A phenylalanine on one helix of the target lies against both helices of a 92-residue minibinder. The target is the PRD domain of the stationary phase-inducible protein CsiE from Escherichia coli.

Target sequence: ARNFYDDTNLQALVNLCSRRLQKRFESRDIHFLCLYLQYCLLQHHAGITPQFNPLQRRWAESCLEFQVAQEIGRHWQRRALQPVPPDEPLFMALLFSMLRVPDPLR

Starting binder sequence: PSEKDKEEFREEIVKLKAEHKEVDAEYEDTKDEVIELDKKIKELERDPNGDKELIKKYKKQYKKKMQRIIYLVNRAQEIALIIEKLEEEIAQ

The predicted pose of the binder on its target:
């Protein structure tokens, strides 16, 4: 097994997210993000990602979360020498937006 | 849109906000379940006598819960975008 996706590397990626988004995640959410990033890596080999409608794509193109997700994807591609599915950064952006507080819908 | 249309939109927004709250709650709960499943899988994998069939069962549940989280995150964003569109219609 390759060591570039061990807990230390995943936590470094989560710390990058925290700094770029200016958001302090609870340790539980940091733990979950590490698990998600590991799962996401395995799913790239399975080839399944969610479908996104045009409104979601337009939202993603204008948000900081998407810029951070693309940076993570480029980091992945460079270190793993594997392509990132095109919709994976869109989903990661949605996940990052769900971790921010407060919820503006209240 | 008519004033009657706008009132219908307001009622729909109330319903969508309630659904969003339920989606958010399930998302938080499902994250906890994923964390707990990971803990159980790792404990069993460290045991040289660990039940390999139970490990497979927990890994299936883990995958299902992760896929559920993907759905819940997607649905939460969809609701937020619909609410935003309805609010724009009311403002006209």
């Amino acid at each position: 097994a390759r060591n570039f996706y061990d807990d230390t590397n995943l936590q470094a990626l989560v710390n990058l997210c925290s700094r770029r988004l200016q958001k302090r995640f609870e340790s539980r959410d940091i733990h979950f993000l590490c698990l998600y990033l590991q799962y996401c890596l395995l799913q790239h080999h399975a080839g399944i990602t969610p479908q996104f409608n045009p409104l979601q794509r337009r939202w993603a193109e204008s948000c900081l979360e998407f810029q951070v997700a693309q940076e993570i994807g480029r980091h992945w591609q460079r270190r793993a020498l594997q392509p990132v599915p095109p919709d994976e950064p869109l989903f990661m952006a949605l996940l990052f937006s769900m971790l921010r507080v407060p919820d503006p819908l209240r | 849109p008519s004033e009657k249309d706008k009132e219908e939109f307001r009622e729909e927004i109330v319903k969508l906000k309630a659904e969003h709250k339920e989606v958010d709650a399930e998302y938080e709960d499902t994250k906890d379940e994923v964390i707990e499943l990971d803990k159980k899988i790792k404990e069993l994998e460290r045991d040289p006598n660990g039940d390999k069939e139970l490990i497979k069962k927990y890994k299936k549940q883990y995958k299902k819960k992760m896929q559920r989280i993907i759905y819940l995150v997607n649905r939460a964003q969809e609701i937020a975008l619909i609410i935003e569109k309805l609010e724009e219609e009311i403002a006209q």

That phenylalanine is target Phe32, and it meets binder Lys31 and Val34 from helix 1 and Met66 and Ile69 from helix 2. Helix 1 also faces the charged target pair Arg28 and Asp29, while helix 2 runs across a hydrophobic patch formed by target Phe91, Leu94, Leu95 and Met98.

Nothing here is measured: the structures are computed, and each substitution's effect is inferred from the predicted interface. Every mutant is built on and compared with the reference, the best design so far.

## Mutant 1: Gln67Asn and Ile70Tyr

Both substitutions lie in helix 2. In the starting design, Gln67 grazes target Tyr39, and Ile70 rests against target Pro50 and Phe91. The double mutant is predicted to bind more tightly and becomes the reference.

Asn67 now touches target Ile48. Tyr70 keeps the isoleucine's partners, extends to target Tyr36, Ile48 and Thr49, and hydrogen-bonds to Glu88. A long aromatic side chain with a polar tip probably fills this region better, although this mutant cannot divide the credit between the two substitutions.

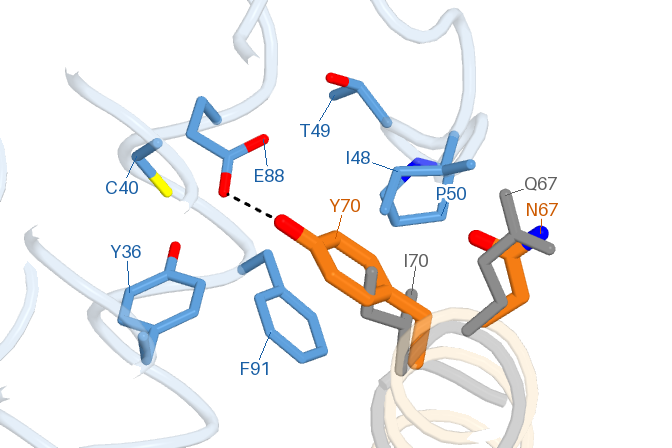
Ile70Tyr and Gln67Asn, with old side chains in gray, new ones in orange, and target residues including Tyr36, Ile48, Pro50, Glu88 and Phe91 in blue. Dashes in these pictures mark polar contacts in a single prediction; the discussion ignores those that don't recur across predictions.

## Mutant 2: Glu78Gln

Glu78, farther along helix 2, makes only glancing contact with target Asn53. With glutamine in its place, computed binding goes up, and the substitution is carried forward.

Gln78 lies against target Gln56. The amide has nearly the shape of the carboxylate, but it is uncharged and can donate hydrogen bonds as well as accept them, which may make it an easier neighbor for another glutamine.

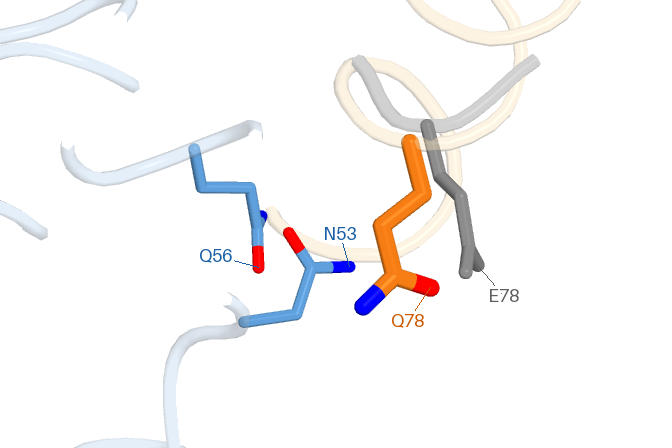
Glu78Gln beside target Asn53 and Gln56.

## Mutant 3: Lys31Met and Val34Ile

In helix 1, Lys31 and Val34 both touch target Phe32. The lysine also forms a salt bridge with target Asp29 while sitting near the positive charge of Arg28. Together the substitutions are predicted to be neutral, so the reference stays.

Both new side chains keep contact with Phe32, and Met31 reaches target Leu99. Removing the lysine's charge takes away an attraction and a repulsion at once, and the two may roughly cancel.

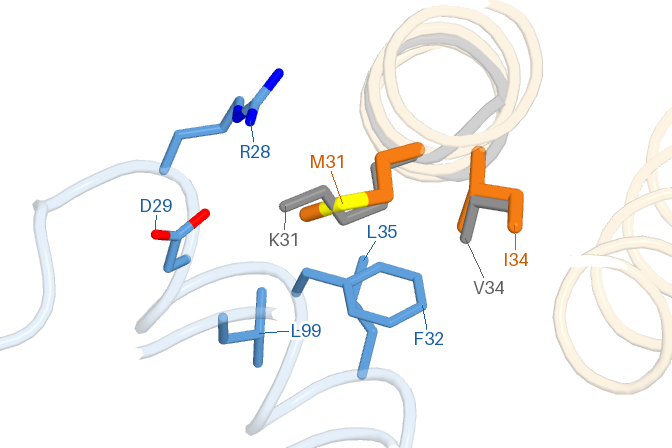
Lys31Met and Val34Ile with target Arg28, Asp29, Phe32, Leu35 and Leu99.

## Mutant 4: Lys31Tyr

Here an aromatic ring replaces Lys31, the neighbor of target Arg28, Asp29 and Phe32. Computed binding is about the same, and the tyrosine is not kept.

Tyr31 leans on Arg28 and Phe32 and hydrogen-bonds to Asp29 and the adjacent target backbone. However, binder Glu28 loses its salt bridge to target Arg28, so the new interactions may only make up for old ones.

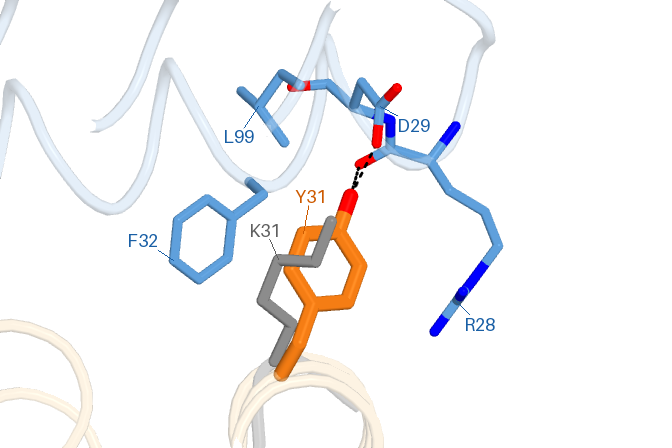
Lys31Tyr among target Arg28, Asp29, Phe32 and Leu99.

## Mutant 5: Tyr62Ile

Binder Tyr62, in helix 2, sits against target Tyr39. The isoleucine mutant is expected to bind about as well as the reference and is set aside.

Ile62 meets the same target ring. This suggests that a nonpolar surface is enough here, with no particular need for an aromatic pair.

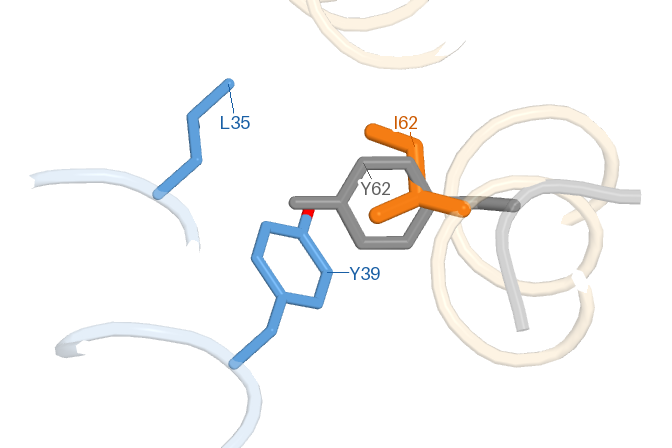
Tyr62Ile next to target Leu35 and Tyr39.

## Mutant 6: Tyr70Leu

Tyr70 spans target Tyr36, the loop from Ile48 to Pro50, and Phe91, and it hydrogen-bonds to Glu88. With leucine there, the design is expected to be a far weaker binder. The reference keeps its tyrosine.

Leu70 still touches Ile48, Pro50 and Phe91 but no longer reaches Tyr36, Thr49 or Glu88. Hydrophobic character alone therefore seems insufficient, and the ring, its hydroxyl or both appear to matter. This also makes Ile70Tyr the likelier source of the gain in mutant 1.

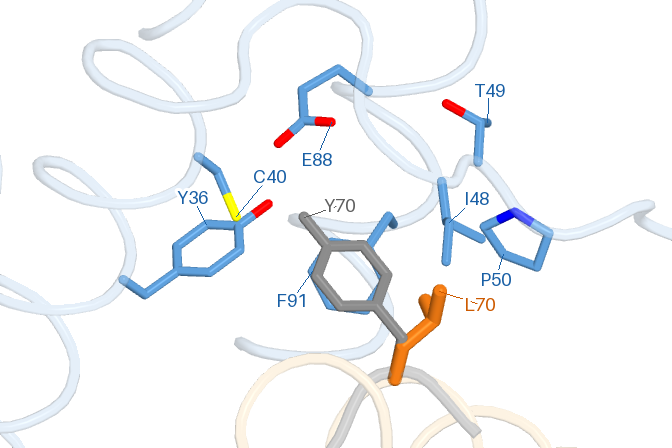
Tyr70Leu with target Tyr36, Ile48, Thr49, Pro50, Glu88 and Phe91.

## Mutant 7: Lys17Arg and Lys31Met

Lys17, in helix 1, has no lasting contact with the target, while Lys31 pairs with target Asp29 beside Arg28 and Phe32. Replacing both leaves predicted binding essentially unchanged, and the reference stands.

Arg17 only brushes target Leu105, and Met31 lies along Arg28 and Phe32. As in mutant 3, methionine appears to be an even trade for a lysine caught between opposite charges.

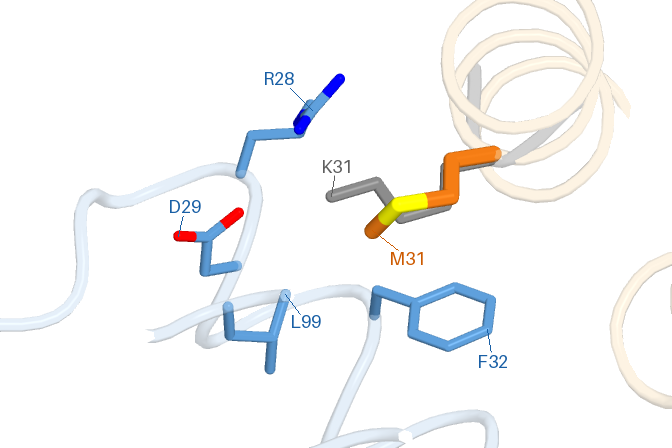
Lys31Met with target Arg28, Asp29, Phe32 and Leu99.

## Mutant 8: Lys39Asn

Binder Lys39 sits in helix 1 without a consistent partner on the target. Asparagine is predicted to be neutral there and is not adopted.

Asn39 skims target His31, a contact probably too marginal to matter.

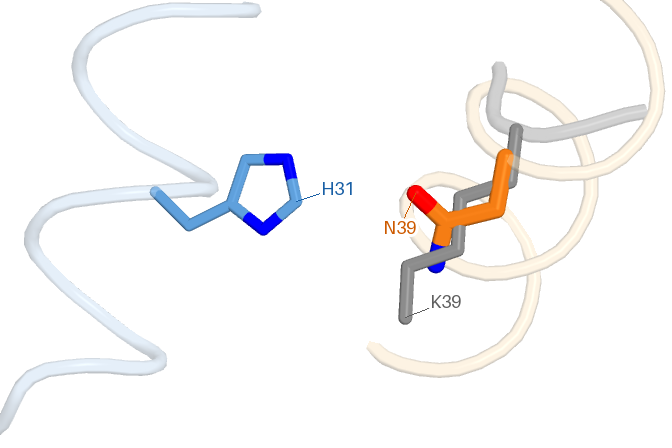
Lys39Asn near target His31.

## Mutant 9: Lys31Met, Val34Ile, Ala76Ser and Ile82Glu

Lys31 and Val34 adjoin target Phe32, with the lysine also bridging to Asp29. In helix 2, Ala76 touches target Met98, and Ile82 has no stable target contact. This combination is expected to be a stronger binder, and all four substitutions enter the reference.

Met31 contacts Arg28 and Phe32, Ile34 stays on Phe32, Ser76 stays on Met98, and Glu82 finds no regular partner. Elsewhere, binder Glu28 gains a salt bridge to target Arg100, while binder Tyr27 loses target Leu95. The helix 1 pair was neutral in mutant 3, so the gain seems to need Ala76Ser, Ile82Glu or both, perhaps in concert with that pair. The contacts at those two positions do not explain it.

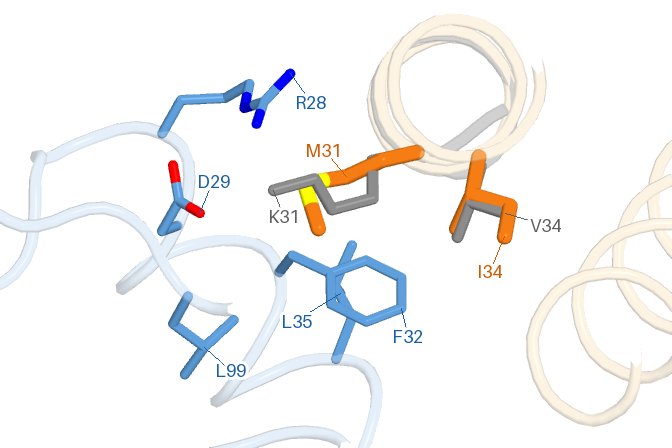
Lys31Met and Val34Ile facing target Arg28, Asp29, Phe32, Leu35 and Leu99.

## Mutant 10: Tyr27Phe

In the new reference, Tyr27 of helix 1 rests on target Met98. Removing its hydroxyl makes little difference to computed binding, so tyrosine remains.

Phe27 touches target Leu95 and Leu99 as well as Met98, but the salt bridge from binder Glu28 to target Arg100 disappears. That loss may offset the broader hydrophobic contact.

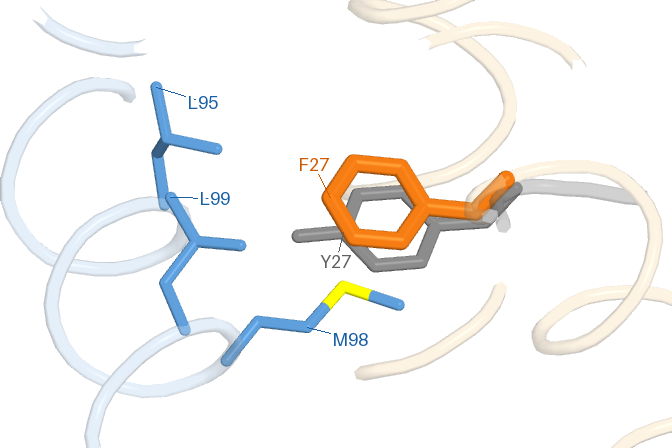
Tyr27Phe against target Leu95, Met98 and Leu99.

## Mutant 11: Val73Met

Val73, in helix 2, nestles among target Phe91, Leu94, Leu95 and Met98. Methionine is predicted to be deleterious, and valine is retained.

Met73 keeps the leucines and Met98 but loses Phe91. Its neighbors change too: binder Tyr70 loses target Ile48 and Pro50, and Ser76 comes away from Met98. The longer side chain probably fits this patch poorly and shifts how helix 2 is seated.

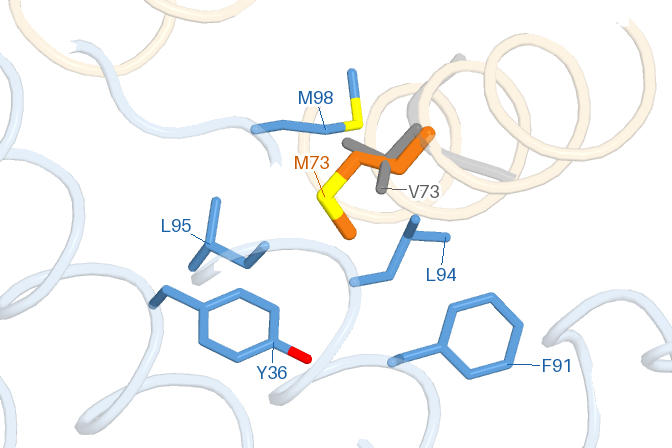
Val73Met with target Tyr36, Phe91, Leu94, Leu95 and Met98.

## Mutant 12: Glu11Lys and Tyr27Arg

Both substitutions add positive charge to helix 1, where Glu11 has no persistent target contact and Tyr27 touches target Met98. Computed binding holds level, and neither is carried forward.

Lys11 remains unengaged, and Arg27 preserves the Met98 contact, plausibly through the nonpolar stem of its side chain. Position 27 does not appear to need a ring.

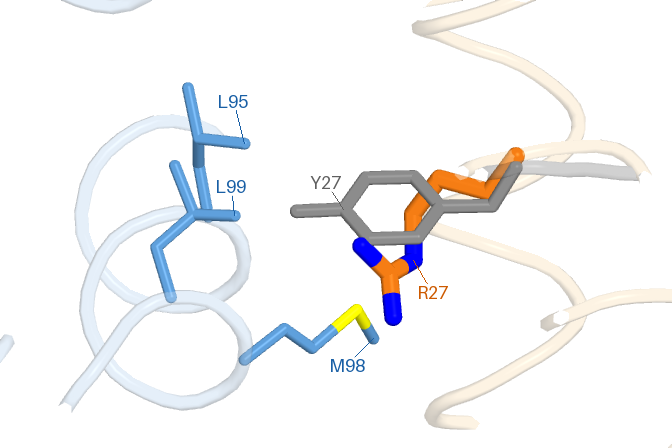
Tyr27Arg beside target Leu95, Met98 and Leu99.

## Mutant 13: Ile35Glu and Asn67Tyr

Ile35 in helix 1 contacts target Arg28, and Asn67 in helix 2 contacts target Ile48. The predicted effect of replacing both is neutral, leaving the reference as it is.

Glu35 stays against Arg28 and hydrogen-bonds to target His31, while Tyr67 still meets Ile48. The new hydrogen bond may merely replace one to water, although opposing effects of the two substitutions cannot be excluded.

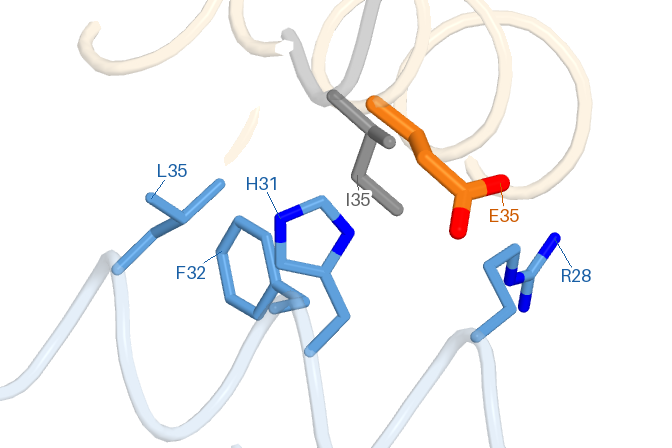
Ile35Glu with target Arg28, His31, Phe32 and Leu35.

## Mutant 14: Lys39Arg

This substitution keeps the positive charge of binder Lys39, which has no settled contact with the target. The mutant is predicted to bind much as the reference does and is not kept.

Arg39 also finds no lasting partner. Together with Lys39Asn, this suggests that the position lies outside the working interface.

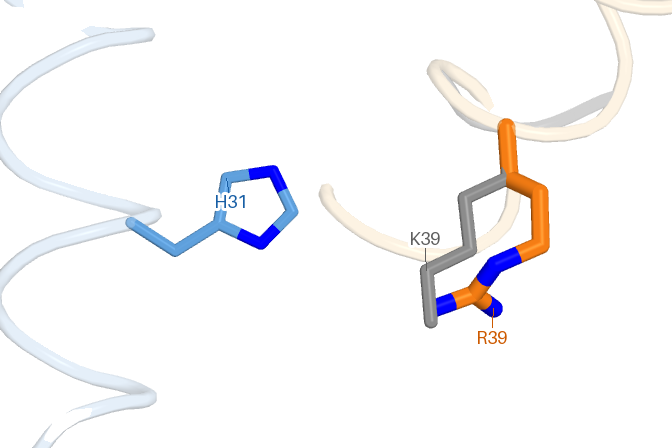
Lys39Arg near target His31.

## The resulting design

Mutant 9 is the best design overall and is predicted to bind far more tightly than the starting binder. It carries Lys31Met, Val34Ile, Gln67Asn, Ile70Tyr, Ala76Ser, Glu78Gln and Ile82Glu.

Final binder sequence: PSEKDKEEFREEIVKLKAEHKEVDAEYEDTMDEIIELDKKIKELERDPNGDKELIKKYKKQYKKKMNRIYYLVNRSQQIALEIEKLEEEIAQ

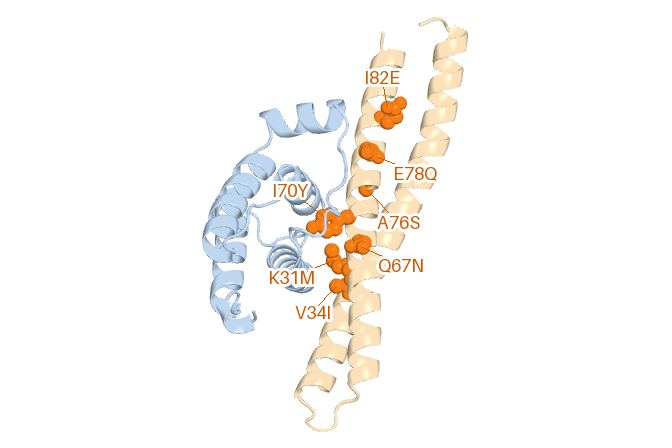
The whole final complex, with the target in pale blue, the binder in pale orange, and side chains that differ from the start as orange spheres.

## What this target wants

The clearest predicted preferences lie on binder helix 2. Position 70 favors a tyrosine, which reaches between target Tyr36, the Ile48 to Pro50 loop and Phe91 and hydrogen-bonds to Glu88. Position 73 favors compact valine over methionine against the hydrophobic patch. At position 78 the predictions prefer a neutral amide to an acid, and in the final model Gln78 joins binder Asn74 and Gln77 in hydrogen-bonding to target Gln56.

Target Phe32 ends up covered by the nonpolar binder residues Met31, Ile34, Met66 and Ile69. The predictions tolerate alternatives at binder positions 27, 31, 34, 39 and 62, where extra contacts alone bring no evident gain. Met31, Ile34, Ser76 and Glu82 are supported only as a group. What the predictions disfavor is trading Tyr70 for a shorter aliphatic residue such as leucine, or lengthening Val73 to methionine, which appears to unsettle the tyrosine one helical turn away.